Interviewer: What is the target?

Designer: It is homoarginine-6-hydroxylase 2-ODD-C23.2 from Arabidopsis thaliana. The site consists mostly of loops, with a few helical residues, and mixes charged and aromatic side chains.

Interviewer: The target sequence is: MVIYHRKVVFTYVRAKRFYHFLNIEMVTDFKSLLPVIDISPLLAKCDDFDMAEDAGVVEVVGKLDRACRDVGFFYVIGHGISDDLINKVKEMTHQFFELPYEEKLKIKITPTAGYRGYQRIGVNFTSGKQDMHEAIDCYREFKQGKHGDIGKVLEGPNQWPGNPQEYKDLMEKYIKLCTDLSRNILRGISLALGGSPYEFEGKMLRDPFWVMRIIGYPGVNQENVIGCGAHTDYGLLTLINQDDDKTALQVKNVDGDWIPAIPIPGSFICNIGDMLTILSNGVYQSTLHKVINNSPKYRVCVAFFYETNFEAEVEPLDIFKEKHPRKETSQVAKRVVYGQHLINKVLTTFANLVENS

The starting minibinder, 114 residues long, is: DERVKRLIELAEELLKEAEELIKNGDLEELIKAAEWLLLEVKYLIFLARMLMEQGDLEAARRLLQLATELINLAQEIVDLALKLNPDSEEAKRLLEEVKKLIDRLEQLLEEIKN

In silico complex, binder last:
């Protein structure tokens, strides 16, 4: 795995050097490329109490800081999750979405299912424009009563496909690995902001909620079909596992240009969300992104959203207010209750889905 | 200073919660409590090292003493978890982490004396 990623990087460097040798300047605008970050030095030390002093960790932290200050999106390699698992998640998802519509509807999203389950093509809208995708919505499961009356809305198990039969076990293993990976990346991000490794593991952050959207984009015969309209992510960190043979994800850079997130096999695409923007006192900004489909091929994307604790009252962390003070700004520090916002979003999305069916 | 006061308050709250879990908690709850105590210990050690670099040895010593109280409680919780299930790989891992952190705390407290 590590060798494969290094070969991809070396191949790119060789191509650039080859064009220079032929006295042909490469016209590639490097502002149009997302950073590729090998986090294996971070992962090797992330459980050590002195990780902040390790030279490999310091190097990764620097790359995370630059990526999060700039575009807020980056590829993650050296993450330790096997290619077999990453690919199997997509393969089984393809198999489910290939089933007849009536089979997929057996796990359709309903209030009695805790707003978990399948959504058909064409019922989702972003900024008033139809999103051409189908999806399965999954949320962290929790004991009845744990989150009071507010959390009651999301109580109950996720609705996993029964076909393929092993889908549930695969996805639950995948979710645990993504949760651990996200936590370890956030330790690097915490250091990048000038805190301890553990600033995103405080009382209101150390038992994170998560959301997963398993998305299918049907093939199209026309250009510029909106698969998912422009948006920012709400939580802390998103890990994206997508099909690697078509480019559809676009990211808005600091210059206001939409740049493609070209898939890199074996990598995750990683981006920061709105809660991280708040917690960092605005140092890192969540990034607009969209999915524009130009391919006749069906395309799968599995998005894992690492969030705060359900009960978290989210405001800028004191250490980051001290290290990155904001003068005469608006009240960026407006207090946000994560679970209440999530439930409001869930209820609003479902009401719109029913209205547009 | 304000962060130190808030950390002490959080540590006291965690001590209260852990005492209830020792009396009434099952294996899963004990393991989770130990994990959170050890996380707090790591944070206190990080801040103590920063204070030592700044020359504020008295504040650093106070944080290390608080970390010592938390690690002793974490050890008690891990010992109880191992009593409930001696084959728990999670509890065995936590016991090793407790030992490493105790060694580190002793090392830092010795450095302050010099």
């Amino acid at each position: 795995m590590v060798i494969y990623h290094r070969k991809v990087v070396f191949t790119y460097v060789r191509a650039k050097r080859f064009y220079h040798f032929l006295n042909i300047e490469m016209v590639t605008d490097f502002k149009s490329l997302l950073p590729v970050i090998d986090i294996s030095p971070l992962l090797a030390k992330c459980d050590d109490f002195d990780m902040a002093e390790d030279a490999g960790v310091v190097e990764v932290v620097g790359k995370l800081d630059r990526a999060c200050r700039d575009v807020g999106f980056f590829y993650v390699i050296g993450h330790g999750i096997s290619d077999d698992l990453i690919n199997k998640v997509k393969e089984m998802t393809h198999q489910f979405f290939e089933l007849p519509y009536e089979e997929k509807l057996k796990i359709k999203i309903t209030p009695t299912a805790g707003y978990r389950g399948y959504q058909r093509i064409g019922v989702n809208f972003t900024s008033g424009k139809q999103d051409m995708h189908e999806a399965i919505d999954c949320y962290r499961e929790f004991k009845q009563g744990k989150h009071g009356d507010i959390g009651k809305v999301l109580e109950g198990p996720n609705q996993w496909p029964g076909n393929p039969q092993e889908y549930k076990d695969l996805m639950e293993k995948y979710i645990k690995l993504c949760t651990d990976l996200s936590r370890n990346i956030l330790r690097g991000i915490s250091l990048a902001l000038g805190g301890s490794p553990y600033e995103f593991e405080g009382k209101m952050l150390r038992d994170p909620f998560w959301v997963m959207r398993i998305i299918g984009y049907p093939g199209v015969n026309q250009e510029n079909v909106i698969g998912c309209g422009a948006h920012t992510d709400y939580g802390l960190l998103t890990l994206i596992n997508q099909d690697d043979d078509k480019t559809a994800l676009q990211v808005k850079n600091v210059d206001g240009d939409w740049i493609p997130a070209i898939p890199i096999p074996g990598s995750f695409i990683c981006n920061i969300g709105d809660m991280l923007t708040i917690l960092s006192n605005g140092v890192y900004q969540s990034t607009l992104h969209k999915v524009i489909n130009n391919s006749p091929k069906y395309r799968v994307c599995v998005a894992f959203f690492y969030e705060t604790n359900f009960e978290a009252e989210v405001e800028p962390l004191d250490i980051f207010k001290e290290k990155h003070p904001r003068k005469e700004t608006s009240q960026v520090a407006k207090r946000v209750v994560y679970g209440q916002h999530l439930i409001n979003k869930v209820l609003t999305t479902f009401a719109n889905l029913v209205e547009n069916s | 200073d304000e962060r130190v006061k808030r950390l002490i308050e959080l540590a006291e709250e965690l001590l209260k919660e852990a005492e209830e879990l020792i009396k009434n908690g099952d294996l899963e709850e004990l393991i989770k409590a130990a994990e959170w105590l050890l996380l707090e210990v790591k944070y206190l050690i990080f801040l103590a090292r920063m204070l030592m670099e700044q020359g504020d040895l008295e504040a650093a010593r106070r944080l290390l003493q608080l970390a010592t109280e938390l690690i002793n409680l974490a050890q008690e919780i891990v010992d109880l978890a191992l009593k409930l299930n001696p084959d728990s790989e999670e509890a065995k891992r936590l016991l090793e982490e407790v030992k490493k952190l105790i060694d580190r705390l002793e090392q830092l407290l010795e450095e302050i004396k010099n």

What are the comparisons based on?

Designer: Structures and mutation effects alike come from a computer model's assessment of the interface, not from measurements. Each design is compared with the best so far, the template.

Interviewer: How does W36E/F46H stack up against the starting design?

Designer: Far behind it, by prediction. In binder helix 2, Trp36 lies against target Arg206 and Asp207, and Phe46 against target Ser196 and Pro197. With both replaced, the binder has no reliable placement. Losing hydrophobic ring surface is a plausible cause, though either mutation could be responsible.

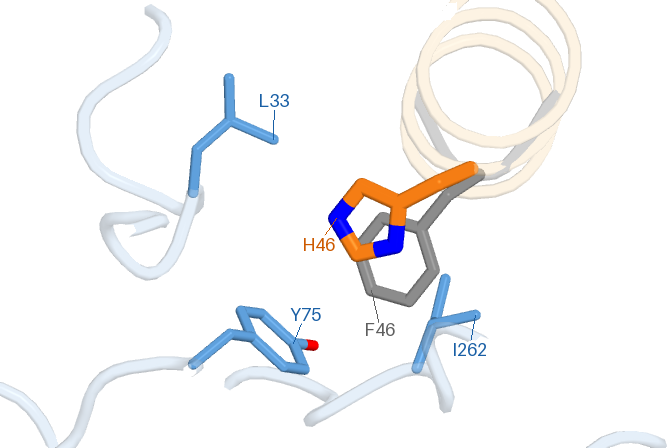
F46H near target Leu33, Tyr75 and Ile262, with the old binder laid onto the new pose, the old side chain gray, the new orange and target residues blue. Here and below, any dashes link polar atoms that lie close in one sampled model; the text goes by what most predictions agree on, which may be fewer bonds.

Interviewer: I only have budget for improvements. Does L10A/L47E qualify?

Designer: It qualifies; predicted binding rises sharply, making this the template. In helix 1, Ala10 gives up leucine's contact with target Lys203, and binder Glu13 now rests against that lysine. In helix 2, Leu47 has no lasting partner, while Glu47 sits near target Glu199, normally a repulsive pairing. These contacts don't explain so large a gain.

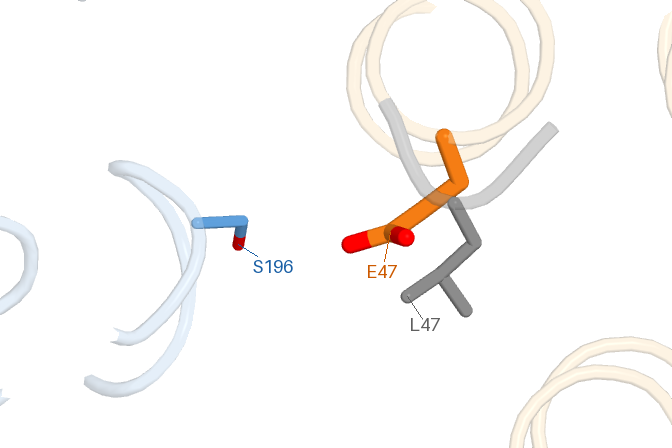
L47E beside target Ser196.

Interviewer: Is R3A/L30A/E47Y a stronger binder than the template?

Designer: No, it is predicted to be weaker. Tyr47 hydrogen-bonds to target Glu199 and touches Ser196 and Ile319, but removing binder Arg3 sacrifices a salt bridge to Glu199 and its own contact with Ile319. That loss may outweigh the gain. Position 30 stays off the interface, though shortening it could affect the fold.

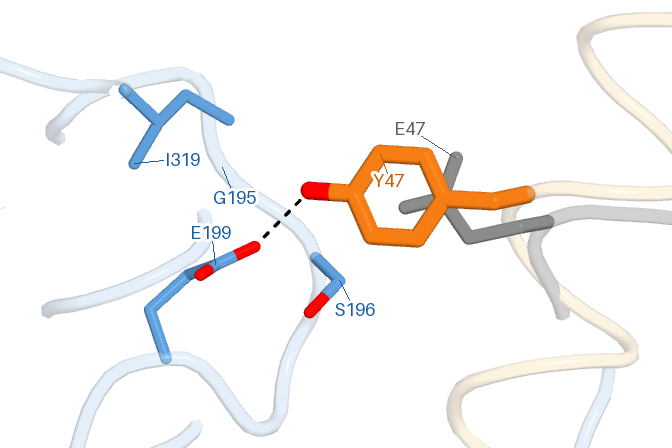
E47Y with target Gly195, Ser196, Glu199 and Ile319.

Interviewer: Would A10W/L30A/E47L bind better or worse?

Designer: Much worse, in the model. Trp10 reaches target Gly202 and Lys203, which alanine doesn't, while Ala30 and Leu47 engage nothing on the target. Binder Glu13 stops resting on Lys203, and binder Asp26 loses its salt bridge to target Lys143. The ring may displace Glu13, but its effect isn't isolated.

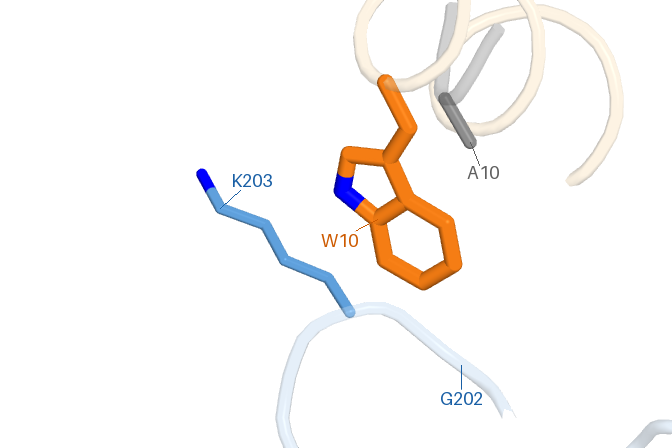
A10W with target Gly202 and Lys203.

Interviewer: Does L7F strengthen binding?

Designer: No, predicted binding stays about the same. Neither side chain at this helix 1 position keeps contact with the target. Elsewhere, binder Leu14, Leu39 and Glu40 gain contacts with target Arg206, while binder Arg49 loses its salt bridge to target Glu53. Those shifts may cancel.

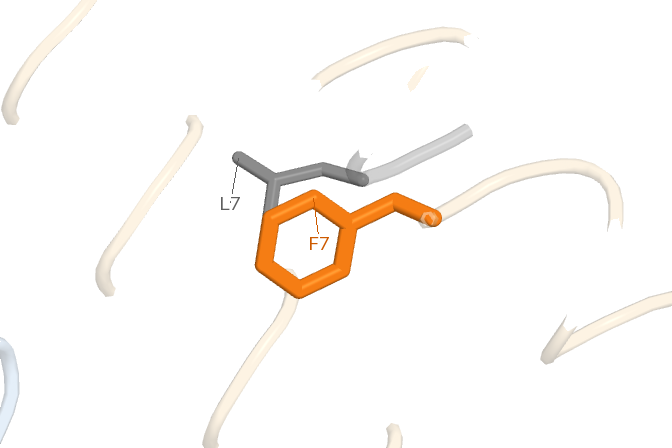
L7F, with no target residue close enough to draw.

Interviewer: Does A10L/L30A/E47L make the binder less effective?

Designer: Yes, much less, by prediction. This is the starting sequence plus L30A. Leu10 again meets target Lys203, binder Glu13 no longer lies against it, and binder Arg3 loses its bridge to target Glu199. Leu47 removes a like-charge pairing but adds no contact. Restoring the leucines probably undoes the earlier gain.

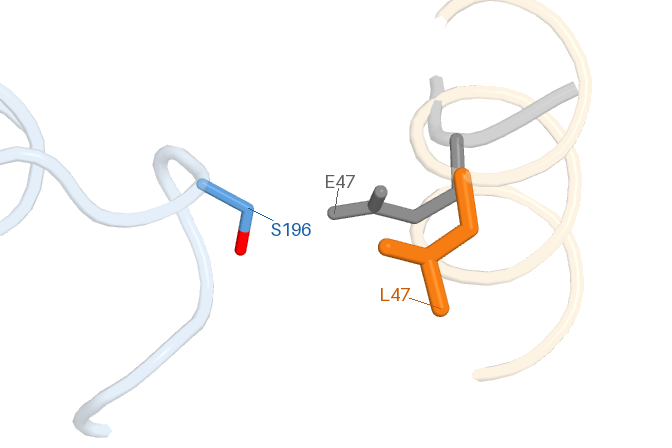
E47L beside target Ser196.

Interviewer: How does A10F/L30A/E47L compare with the template?

Designer: Its computed binding is far behind. Phe10 leans on target Lys203, Glu13 again loses its packing there, and binder Arg3 switches from target Glu199 to Glu322. Tryptophan, leucine and phenylalanine at position 10 all fare badly, but each comes with L30A/E47L, which could equally be the cause.

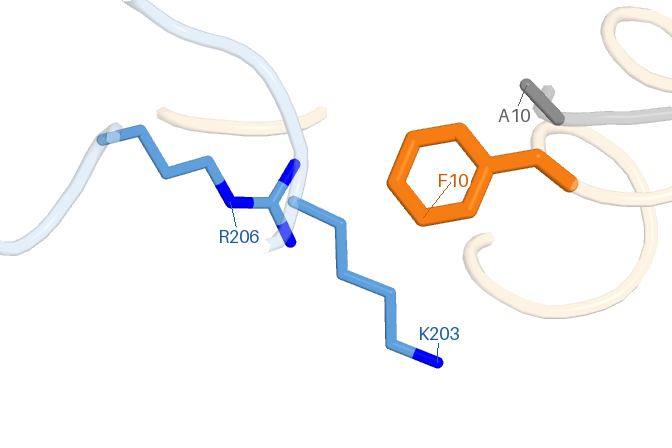
A10F with target Lys203 and Arg206.

Interviewer: Does L39I earn a place in my budget?

Designer: It does; predicted binding goes up, and it joins L10A/L47E in the template. Like leucine, Ile39 in helix 2 sits against target Tyr198 and Glu201. Isoleucine branches closer to the backbone, which may fit that surface better. Binder Lys42 also gains a hydrogen bond to the backbone of target Asp47.

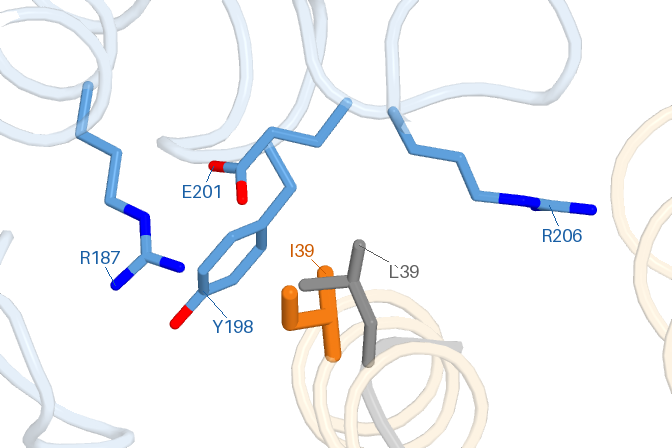
L39I among target Arg187, Tyr198, Glu201 and Arg206.

Interviewer: Is the E40D design a stronger binder?

Designer: No, slightly weaker in the model. Glu40 in helix 2 only grazes target Arg206, whereas the shorter Asp40 forms a salt bridge with it. However, binder Glu17 loses its bridge to that arginine, and binder Arg3 its bridge to target Glu199. Despite other new contacts, the exchange seems unprofitable.

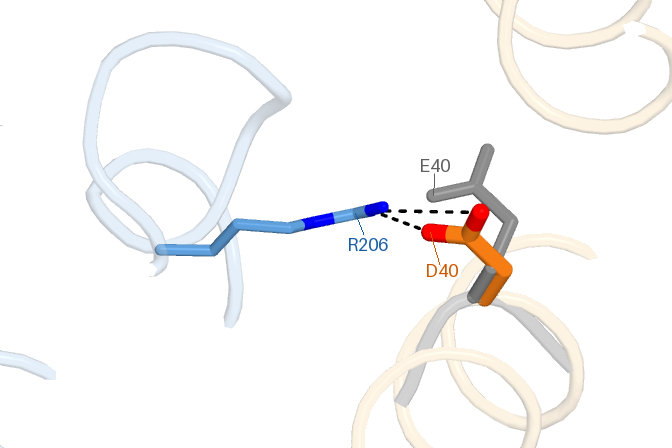
E40D beside target Arg206.

Interviewer: Would E2P/E47Y bind better or worse?

Designer: Neither; it is expected to bind about the same. Position 2 stays clear of the target. Tyr47 replaces the like-charge pairing with hydrogen bonds to target Glu199 and the Ser196 backbone. That looks favorable, so either it adds little or proline offsets it. The template stands.

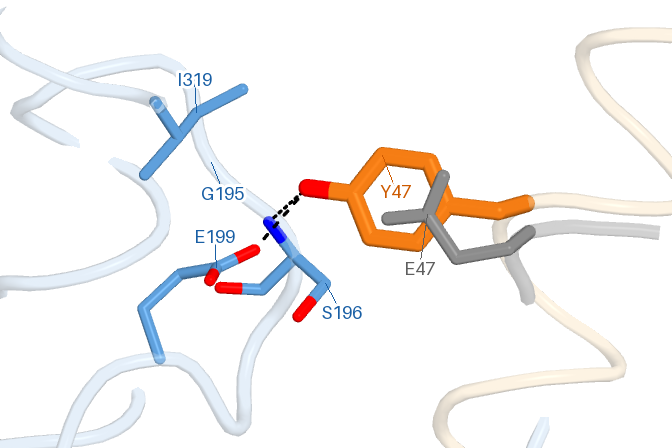
E47Y near target Gly195, Ser196, Glu199 and Ile319.

Interviewer: Does E9R/A10R/E47Y strengthen binding?

Designer: Yes, slightly, by prediction, and all three enter the template. Unlike alanine, Arg10 reaches the target's loop, hydrogen-bonding to the backbone of Tyr198 and Glu201 and touching Gly202. Arginine suits exposed backbone carbonyls, although nearby target Arg206 may repel it. Tyr47 again bonds to Ser196 and Glu199, and position 9 has no partner before or after. Binder Arg3 leaves target Glu199 and Ile319 for Glu322. No single mutation can take the credit.

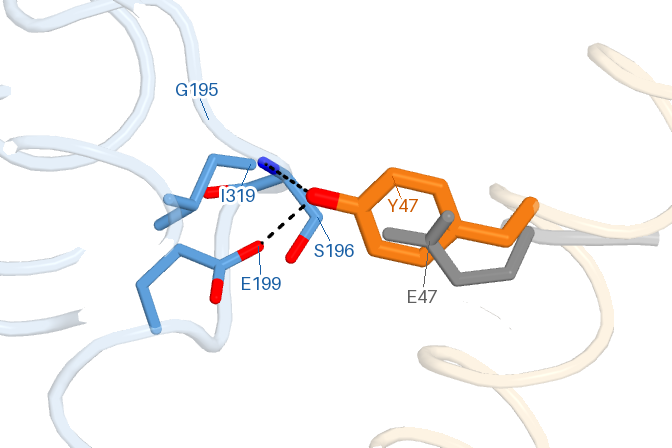
E47Y alongside target Gly195, Ser196, Glu199 and Ile319.

Interviewer: Does R9E/A33M leave the binder less effective?

Designer: No, it is modelled as about equally effective, so the template stays. Neither position holds a target contact with either side chain, and binder Arg10 slips away from target Gly202 and Arg206. The result suggests that Arg9 contributes little.

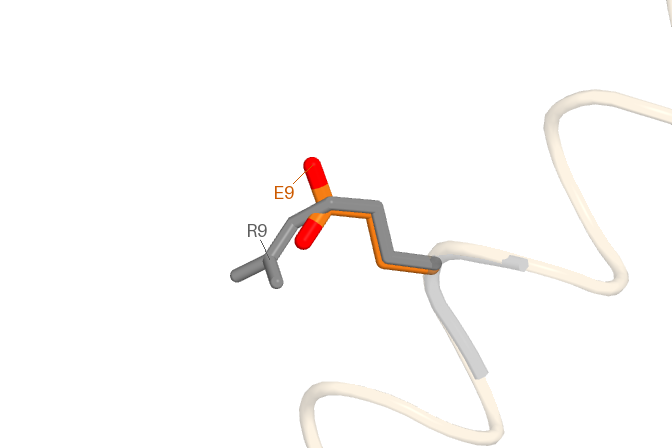
R9E, with no target residue near enough to show.

Interviewer: Where does W36Y/I39L/F46H stand against the template?

Designer: Behind it in predicted binding. Tyr36 still touches target Arg206, but lacks tryptophan's hydrogen bond to that residue's backbone and its contact with Asp207. His46 keeps target Ser196 and Pro197 but loses Ala52 and Gly195. Leu39 adds a contact with Arg206, yet reverses a favorable mutation. The smaller rings probably cover the site less well, though all three changes may contribute.

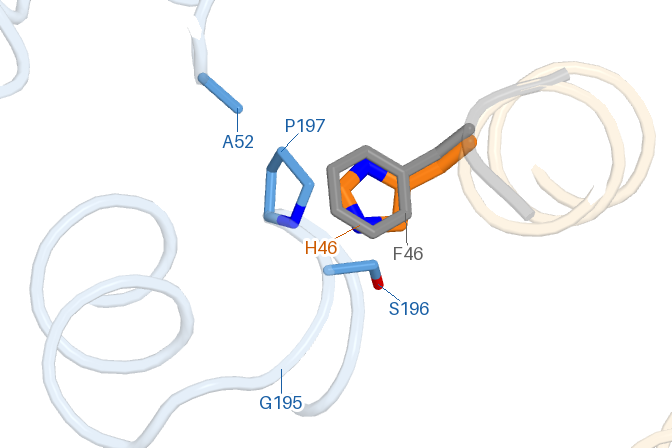
F46H with target Ala52, Gly195, Ser196 and Pro197.

Interviewer: Does L101A qualify as an improvement worth paying for?

Designer: It doesn't; predicted binding is flat. In helix 4, alanine still touches target Phe49, as leucine does, and binder Ile45 now meets that ring too, perhaps compensating. Binder Glu13 gains a salt bridge to target Lys203, while Glu17 and Arg10 lose some contacts.

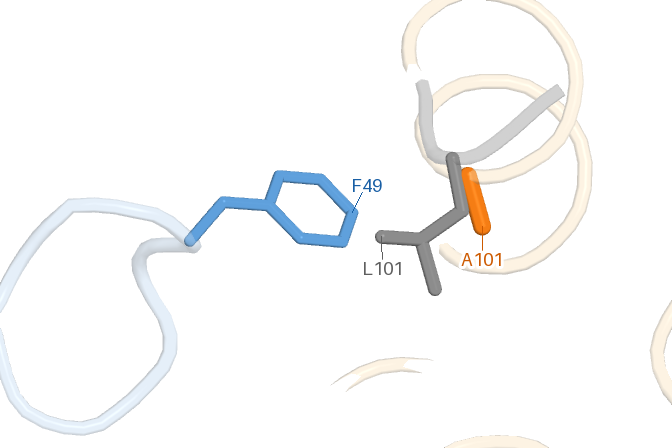
L101A beside target Phe49.

Interviewer: Which design is best overall?

Designer: The one carrying E9R/L10R/L39I/L47Y relative to the start, with far better predicted binding and a confidently modelled interface. Its sequence is: DERVKRLIRRAEELLKEAEELIKNGDLEELIKAAEWLLIEVKYLIFYARMLMEQGDLEAARRLLQLATELINLAQEIVDLALKLNPDSEEAKRLLEEVKKLIDRLEQLLEEIKN

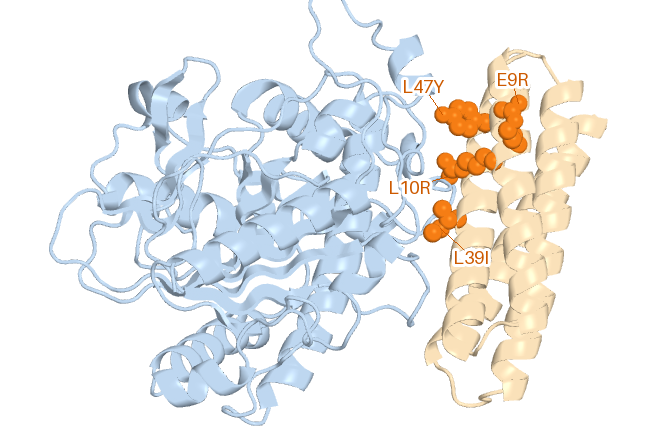
The final complex, with the target pale blue, the binder pale orange and side chains that differ from the start as orange spheres.

Interviewer: What does this target want from a binder?

Designer: The predictions favor a helix laying aromatic and branched side chains along the target's stretch from Gly195 to Asp207. Binder Trp36 covers Arg206 and Asp207, Ile39 meets Tyr198 and Glu201, Tyr43 meets Ser196 and Tyr198, and Phe46 covers Ser196 and Pro197. Of these, only isoleucine is supported by a single mutation.

The best design also offers that stretch hydrogen-bond donors, Arg10 and Tyr47. Complementary charges surround them: binder Arg3 and Arg6 pair with target Glu322, Glu17 with target Arg206, Asp26 and Glu29 with target Lys143, and Arg49 with target Glu53.

The predictions discourage replacing Trp36 and Phe46 together with smaller, more polar residues, combining a large hydrophobic residue at 10 with Leu47, and, mildly, shortening Glu40. Removing Arg3 or Leu30 is suspect, though neither change is isolated. Positions 7, 9, 33 and 101 appear more forgiving.